The surface covered by this antibody Fv on its target, a bacterial mRNA interferase, consisted largely of strands and their flanking loops. It combined a run of arginines with hydrophobic patches and exposed backbone. All structures and effects on binding were computed with a model, and none was measured.

Target sequence: MSLARGTVVLVDLEPTRGHEQQGTRPCVVVSDAAVNSNQRFPLIAVVPVTGTPAPGALYPALAPGASGLSKPSTALVDQVRSIDKQRIRRRYGQVSAAELEAIDNGLCLYLGLDPDP

Starting design: VH: EVQLVESGGGLVQPGGSLRLSCAASGFTFSDYVMNWVRQAPGKGLEWVGEIRSIAGVDTTHYAESVKGRFTISRDDSKNSLYLQMNSLKTEDTAVYYCARDNDYGPYESGSDNKKNPWGQGTTVTVSS VL: DIVMTQTPLSLSVTPGQPASISCKSSQSYVDDAIELKVNWVLQKPGQSPQRLIYETSNRDSGVPDRFSGSGSGTDFTLKISRVEAEDVGVYYCMQEHYGLTFGQGTKLEIK

Folding the sequences together gives this model.
């Protein structure tokens, strides 16, 4: 099972604390394909998804359909998290290239990275 | 043709062990989640557990009734799924099926819409 | 963990008449991003289970159009518009989002 960037996966996020997203919920894979495919590296980075709309560059909109999402949804870039691959309970589809780009822009903003190298 | 063939069932005493196999063909085995499902005589279907492989790292989940006693493994080079059953109980008596999960995996053949085939089953009887 | 509850558990139908099977889940599963979807599986006498309906409403290839699935939230239905003798067996609803969970089964018989 390979995991490309932009793949929606169901992830068990527990245990959590404070304002962290809880439960078993959809997430978008955002770590690089070389990391995701590395057998010696058990971790991937994901961005949780919620069905609750929110405005802002840290909260890109995600359309339902090919991603496996059932309704208009929101990526929570400020909840980006490294998880063990063993937390993945199911794979769905892919977000669009434009949606992944919006997530990338949000990650750059959140982490203080320069998107224009 | 997608095919799943279970084997290894038999008669075993309580406390004993048994290993089931499922031979898969007709699809890219490593791209799919595989499940074990059982059916006790005259009863409904009961999930036993699942296994998925992510970059060669196997991840398993089990029903509470079998945790600590059963172990699911796979050998992607042999297109094979296994169920190791230890500390068997009379309530483990069932027909055991392997089943492919439709996890929105890679495209196989465009015309085949049967996405979750089941095997024919293998019978395990736990009796003193 | 999701519990799937089927009603009725047994159904006796005159050939040519409709049949309806209900499946209720203990939760809709998703907090608004992914709706629970269910499959319907038929186990004919002496056979292994075979999927009829996937993702609530999609028929598998070769499944007659007299079978239909519907539902949302926690409530799901399989309907057979005109029951035929070949339709006998046990029907299970199931979910595959979080392990596999099956309903208790509904045995369909011909009067």
């Amino acid at each position: 099972m390979s995991l490309a960037r932009g793949t929606v996966v169901l992830v068990d996020l527990e245990p959590t604390r404070g304002h962290e997203q809880q439960g078993t919920r959809p997430c978008v894979v955002v770590s690089d394909a070389a990391v995701n495919s590395n057998q010696r590296f058990p971790l991937i980075a994901v961005v949780p998804v919620t069905g609750t709309p929110a405005p802002g560059a840290l909260y890109p909109a995600l359309a339902p359909g090919a991603s496996g999402l059932s309704k208009p949804s929101t990526a929570l870039v400020d909840q980006v998290r490294s998880i063990d691959k063993q937390r993945i309970r199911r794979r769905y589809g892919q977000v669009s290239a434009a949606e992944l780009e919006a997530i990338d822009n949000g990650l750059c903003l959140y982490l203080g990275l320069d998107p224009d190298p | 043709e997608v095919q799943l063939v279970e084997s290894g069932g038999g008669l075993v005493q309580p406390g004993g062990s048994l290993r089931l196999s499922c031979a898969a063909s007709g699809f890219t085995f490593s791209d799919y989640v595989m499940n074990w499902v059982r059916q006790a005589p005259g009863k409904g279907l009961e999930w036993v557990g699942e296994i998925r492989s992510i970059a060669g790292v196997d991840t398993t989940h089990y029903a509470e009734s079998v945790k600590g006693r059963f172990t699911i493994s796979r050998d992607d080079s042999k297109n094979s799924l296994y169920l190791q059953m230890n500390s068997l109980k009379t309530e483990d008596t069932a027909v055991y099926y392997c089943a492919r999960d439709n996890d929105y995996g890679p495209y196989e053949s465009g015309s085949d819409n049967k996405k979750n085939p089941w095997g024919q089953g293998t019978t395990v009887t736990v009796s003193s | 963990d999701i519990v799937m509850t089927q009603t009725p558990l047994s159904l006796s139908v005159t050939p040519g008449q409709p049949a309806s099977i209900s499946c209720k889940s203990s939760q809709s599963y998703v907090d608004d991003a992914i709706e629970l979807k269910v499959n319907w599986v038929l186990q004919k006498p002496g056979q292994s289970p075979q999927r009829l309906i996937y993702e609530t409403s999609n028929r598998d290839s070769g499944v007659p159009d007299r079978f239909s699935g519907s539902g949302s939230g926690t409530d799901f239905t399989l309907k057979i518009s005109r029951v035929e003798a070949e339709d006998v067996g046990v029907y299970y609803c199931m979910q595959e989002h979080y392990g596999l969970t099956f309903g208790q089964g509904t045995k369909l018989e011909i009067k």

Numbering is sequential along each chain; binder residues carry VH or VL, and unprefixed residues belong to the target.

## Candidate 1

VH I54->T shortened a CDR-H2 side chain that rested against L3 and I88. The change was predicted to be tolerated, and the starting design remained the current lead. Threonine met L3 and K85, while VH R52 settled against I88, perhaps compensating.

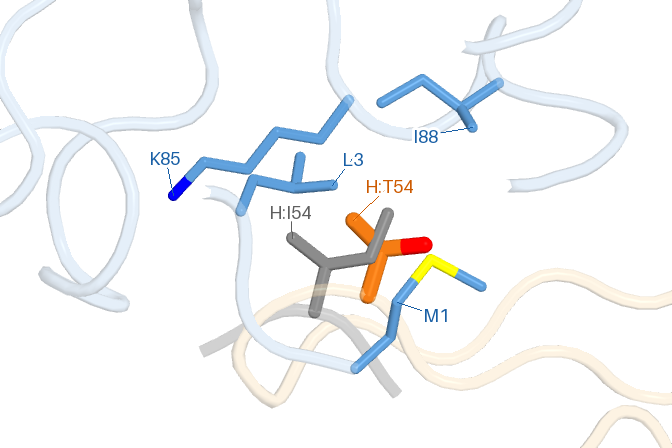
VH I54->T, with the old side chain gray, the new one orange, and target M1, L3, K85 and I88 blue. Throughout, dashed lines are the polar contacts of just the one model drawn; only those that persist from model to model count as bonds in the text.

## Candidate 2

VH V57->H + VL I34->F altered a CDR-H2 valine that grazed Q39 and a CDR-L1 isoleucine seated among P26, L69 and Y92. Predicted binding was far weaker. No reliable complex emerged; the phenyl ring may have crowded its site, but neither change was tested alone.

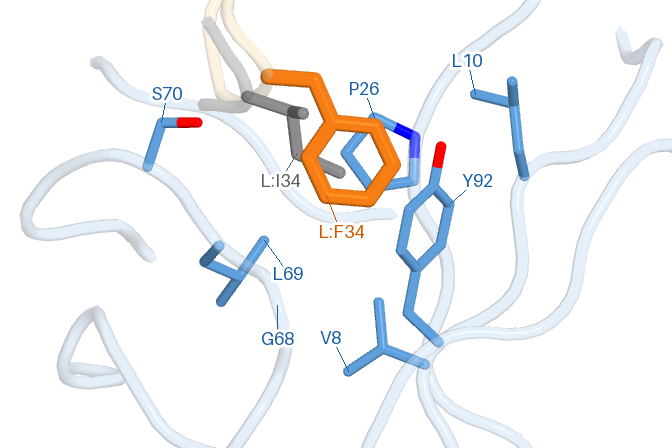
VL I34->F near target P26, L69 and Y92.

## Candidate 3

VH S53->N replaced a CDR-H2 residue whose backbone hydrogen-bonded to that of M1. Predicted binding was essentially unchanged, and serine stayed. Asparagine only brushed M1, suggesting that this bond contributed little.

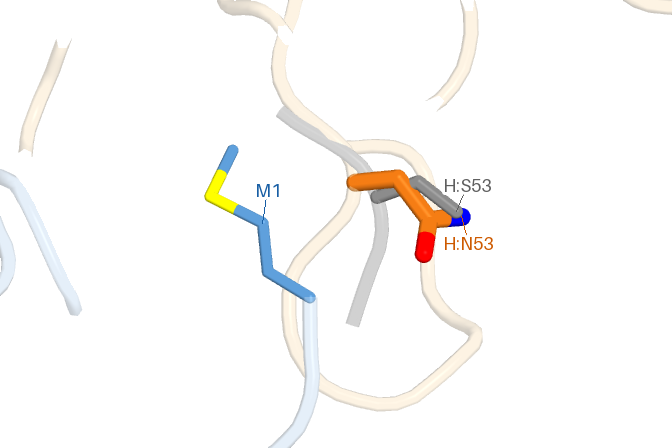
VH S53->N beside target M1.

## Candidate 4

VL G99->S added a side chain where CDR-L3 scarcely reached R89. This candidate was predicted to bind better and became the current lead. Serine also scarcely reached R89, so contacts did not explain the gain; replacing glycine may have steadied the loop.

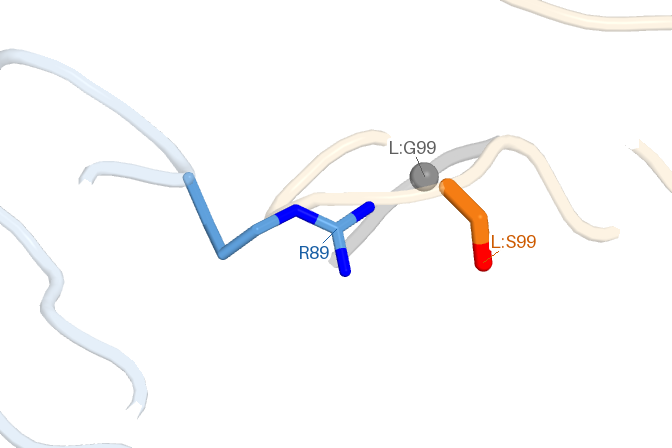
VL G99->S beside target R89.

## Candidate 5

VL A33->W enlarged a CDR-L1 residue that shared a backbone hydrogen bond with S70. The change was predicted to be harmful. Tryptophan kept that bond and spread over R25, P26, V49 to G51 and K71, but VL D32 lost hydrogen bonds to T50 and G51, and VL E35 no longer rested on S70. The ring probably displaced more useful contacts than it supplied.

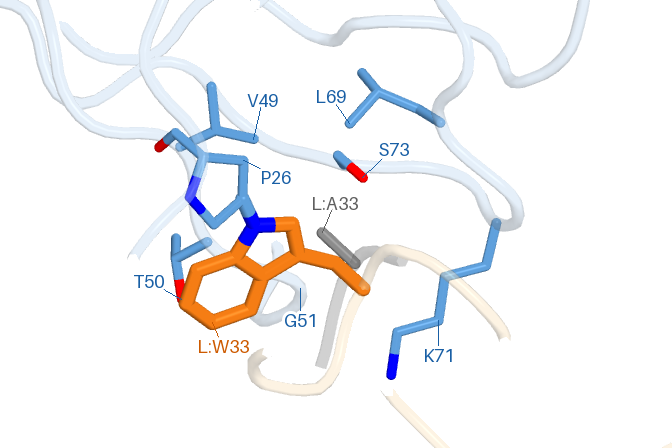
VL A33->W among target P26, V49, T50, G51 and K71.

## Candidate 6

VH D101->A + VL I34->Y replaced a CDR-H3 salt-bridge partner of R90 and the isoleucine against P26, L69 and Y92. A large predicted loss followed, and the complex could not be placed with confidence. An aromatic ring at VL 34 was again a plausible cause, although removal of the acid could also have mattered.

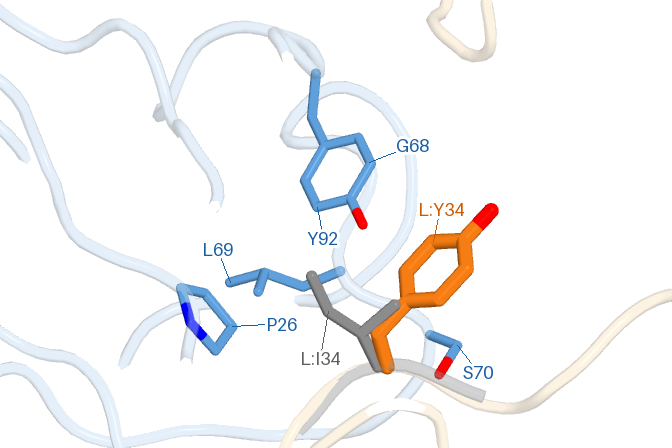
VL I34->Y near target P26, L69, S70 and Y92.

## Candidate 7

VL D31->S removed a CDR-L1 acid that lay against R25 and P26 and formed a salt bridge with R25. The change was predicted to be advantageous and was carried forward. Serine made only glancing contacts. VH D58 gained a backbone hydrogen bond to Q86 and VH Y104 met G93, while VH D103 eased off R91 and VL Y98 off T24. Desolvating the aspartate may have cost more than its salt bridge returned.

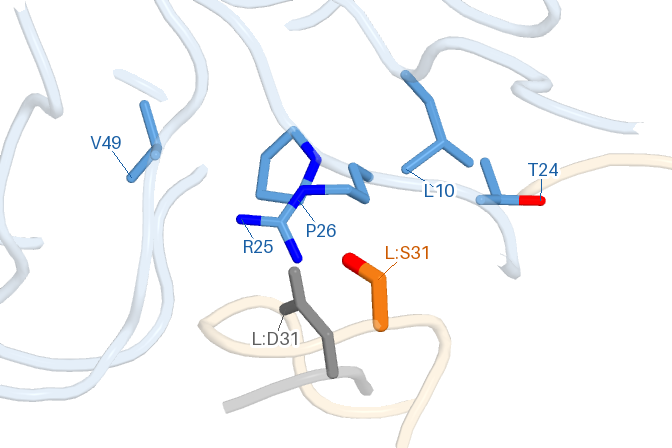
VL D31->S near target L10, T24, R25 and P26.

## Candidate 8

VH R52->W exchanged a CDR-H2 arginine that touched M1, I88 and R89, hydrogen-bonding to the backbone of the latter two despite the like charge of R89. Predicted binding held level, leaving the current lead in place. Tryptophan lay against M1, I88 and R90; reduced repulsion possibly offset the lost bonds.

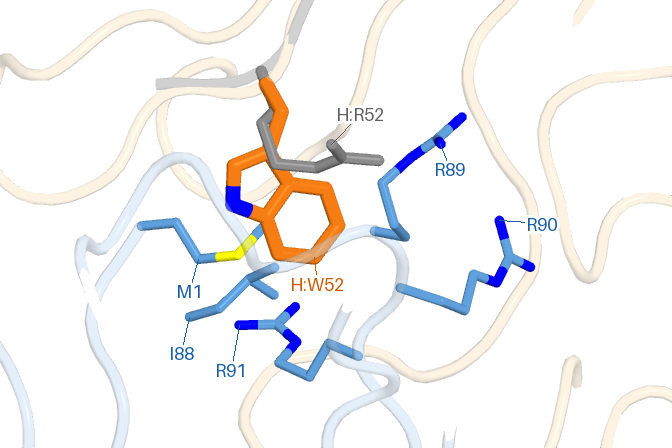
VH R52->W among target M1, I88, R89 and R90.

## Candidate 9

VL Y98->L removed a CDR-L3 ring lying against L10 and R89. It was predicted to be harmless but was not retained. Leucine reached both residues, so an aliphatic side chain apparently sufficed.

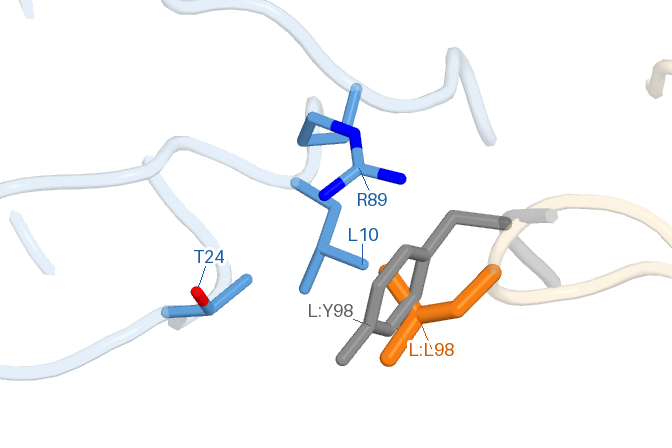
VL Y98->L near target L10, T24 and R89.

## Candidate 10

VH A55->N + VL E96->D changed a CDR-H2 alanine against S37 and a CDR-L3 glutamate whose backbone bonded to R90. The pair was predicted to be neutral and was set aside. Both contacts survived, and a new hydrogen bond from asparagine to the N36 backbone may have balanced the one lost between VH D58 and Q86.

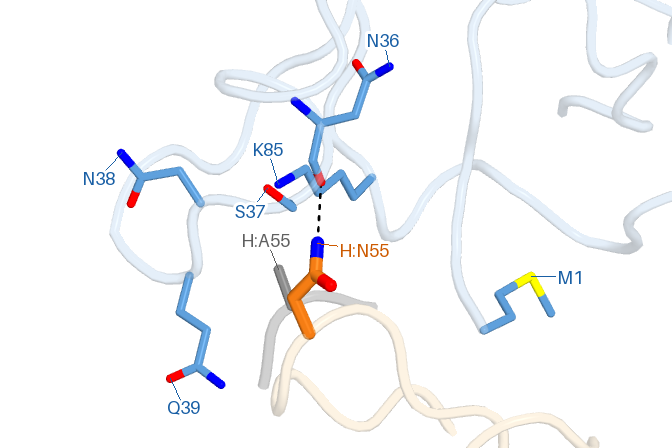
VH A55->N near target M1, N36 and S37.

## Candidate 11

VH D103->E lengthened a CDR-H3 acid at the fringe of M1, R90 and R91. Neither gain nor loss was predicted, and aspartate remained. Glutamate formed a salt bridge with R91, VH Y107 also met R91, and VH Y104 shifted from G93 to R90. Competition from water may have limited the bridge's value.

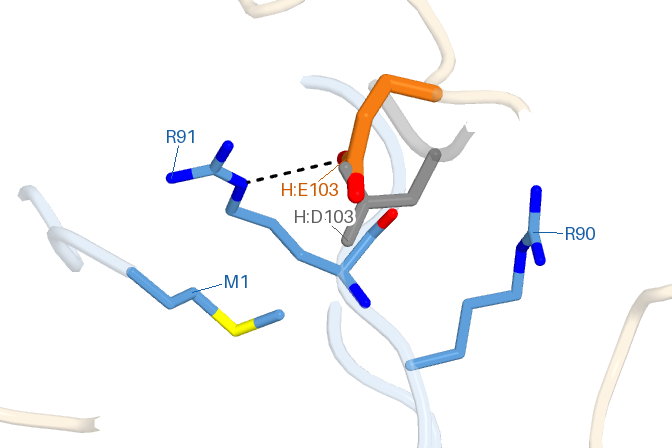
VH D103->E near target M1, R90 and R91.

## Candidate 12

VH R52->I + VH D101->N removed both the arginine bonded to the backbone of I88 and R89 and the aspartate paired with R90. Predicted binding was stronger, and both changes entered the current lead.

Isoleucine rested on M1, and asparagine only skimmed R90, which now formed a salt bridge with VH E50 and lay against VH V33. VH A55 gained a backbone bond to M1, whereas the bonds from VH D58 to Q86 and VH N102 to R90 disappeared, as did the contact of VH Y104 with G93. Less cationic crowding and new partners for R90 may have acted together, but neither change could be credited alone; tryptophan had also removed the charge at VH 52, without predicted benefit.

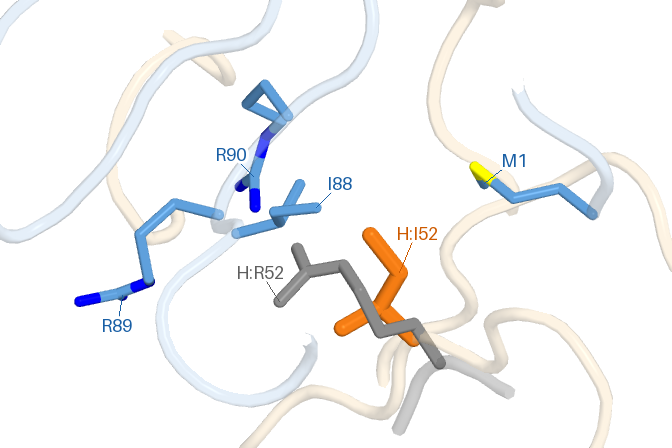
VH R52->I among target M1, I88, R89 and R90.

## Candidate 13

VH Y107->S trimmed a CDR-H3 tyrosine that grazed R91. The change was predicted to be tolerated, though it was not adopted. Serine had no persistent contact and VL H97 lost its packing against Y92, suggesting that neither original contact mattered much.

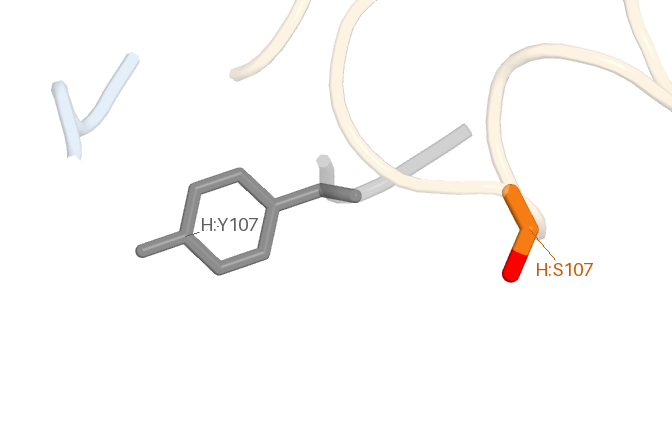
VH Y107->S, with the old binder overlaid on the new pose and no target residue near enough to draw.

## Candidate 14

VH V57->Q put an amide where valine now lay against K85 and Q86. The candidate was predicted to bind about as well as the current lead, which stood. Glutamine merely brushed P42, D84 and K85, while framework residue VH H61 gained a possibly compensating hydrogen bond to R89.

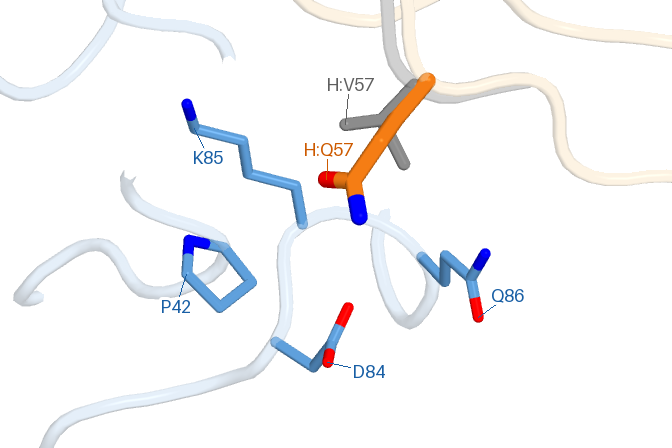
VH V57->Q near target P42, D84, K85 and Q86.

## Candidate 15

VH P106->S replaced a CDR-H3 proline in faint contact with R91 and Q94. Predicted binding was similar, and proline was kept. Serine found no steady partner, and VH D31 lost its salt bridge with R91, again implying that pairing with this arginine was worth little.

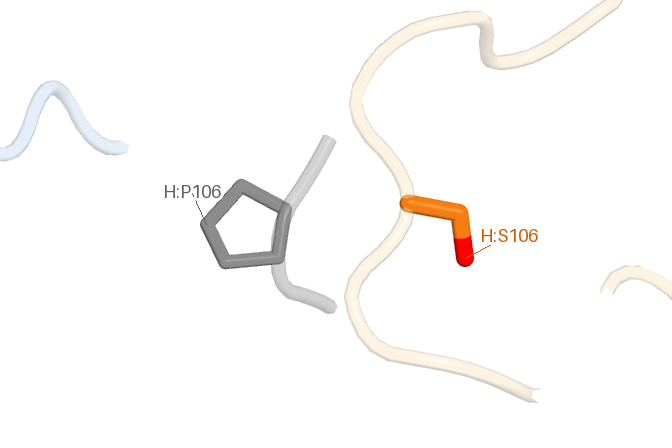
VH P106->S, with the old binder superposed on the new pose and no target residue within drawing range.

## Candidate 16

VL H97->Q exchanged a CDR-L3 histidine that rested on Y92 and hydrogen-bonded to it. This was predicted to be harmless, without displacing the current lead. Glutamine touched the target only lightly, VL V30 left L10, and VL D32 lost its salt bridge with K71. New contacts of VH H61 with R89, VH P106 with Q94 and VL D32 with T50 may have made up the difference.

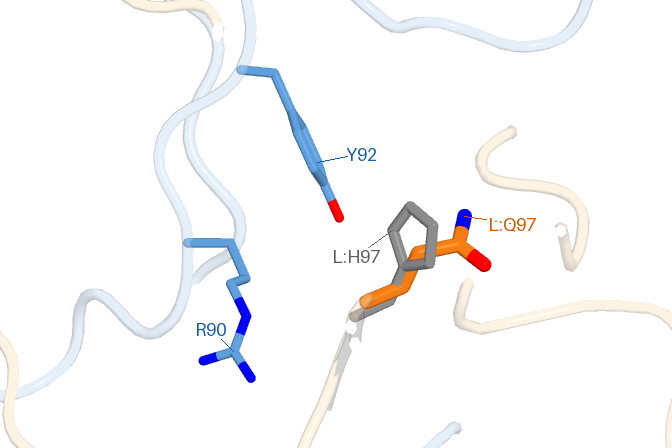
VL H97->Q beside target R90 and Y92.

## Candidate 17

VH V57->Y substituted a ring for the valine against K85 and Q86. Predicted binding was about the same, so valine stayed. Tyrosine hydrogen-bonded to the backbone of Q39 and F41 and lay against both, as well as P42 and K85. VH D58 and VH T59 gained bonds to Q86, and VH P106 met Q94. The added contacts did not explain the level outcome.

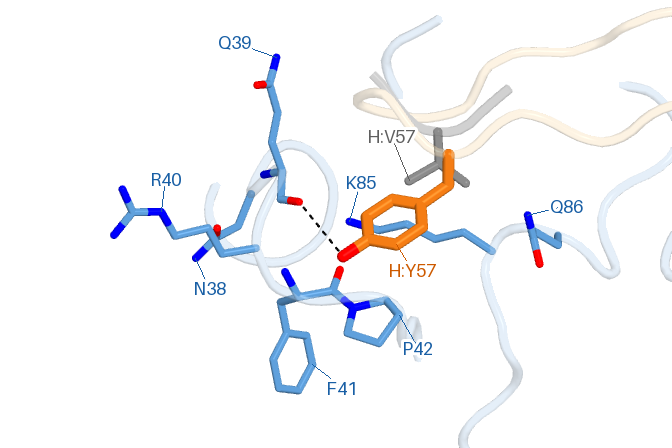
VH V57->Y among target Q39, F41, P42, K85 and Q86.

## The design and its site

The best design was candidate 12, carrying VH R52->I + VH D101->N + VL D31->S + VL G99->S. It was predicted to bind far better than the start, with a confidently modelled interface.

Final design: VH: EVQLVESGGGLVQPGGSLRLSCAASGFTFSDYVMNWVRQAPGKGLEWVGEIISIAGVDTTHYAESVKGRFTISRDDSKNSLYLQMNSLKTEDTAVYYCARNNDYGPYESGSDNKKNPWGQGTTVTVSS VL: DIVMTQTPLSLSVTPGQPASISCKSSQSYVSDAIELKVNWVLQKPGQSPQRLIYETSNRDSGVPDRFSGSGSGTDFTLKISRVEAEDVGVYYCMQEHYSLTFGQGTKLEIK

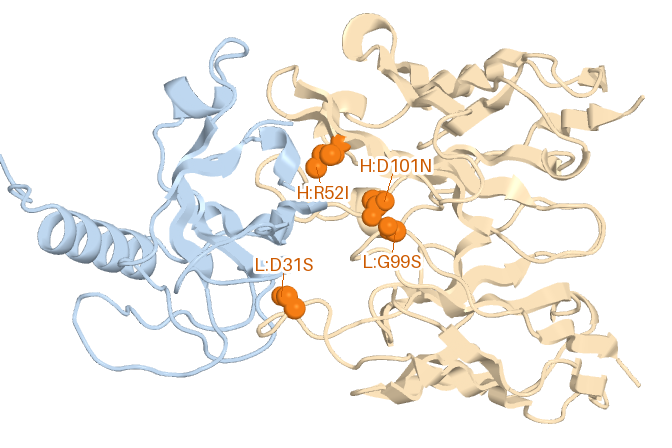
The whole final complex, with the target pale blue, the binder pale orange and side chains differing from the start as orange spheres.

The predictions favored an interface centered on R89 and R90, with an acid at VH 50 pairing with both and CDR-L3 supplying hydrogen bonds, including those of serine at VL 99. On one flank, VH 52 to 55 offered aliphatic side chains and backbone bonds around M1; on the other, VL D32 paired with R25 and K71, VL A33 and VL E35 bonded to S70, and VL I34 covered P26 and Y92. The roles of VH E50, VL D32 and VL E35 rested on modelled contacts alone.

The preferred side chains were serine at VL 31 and VL 99 and, as a pair, uncharged isoleucine and asparagine at VH 52 and VH 101. VH 57, VH 106, VH 107, VL 97 and VL 98 were permissive when changed singly, and an extra salt bridge to R91 brought no predicted gain. The predictions argued mainly against bulk in CDR-L1, favoring a small residue at VL 33 and, less certainly because it changed only in pairs, an aliphatic rather than aromatic residue at VL 34.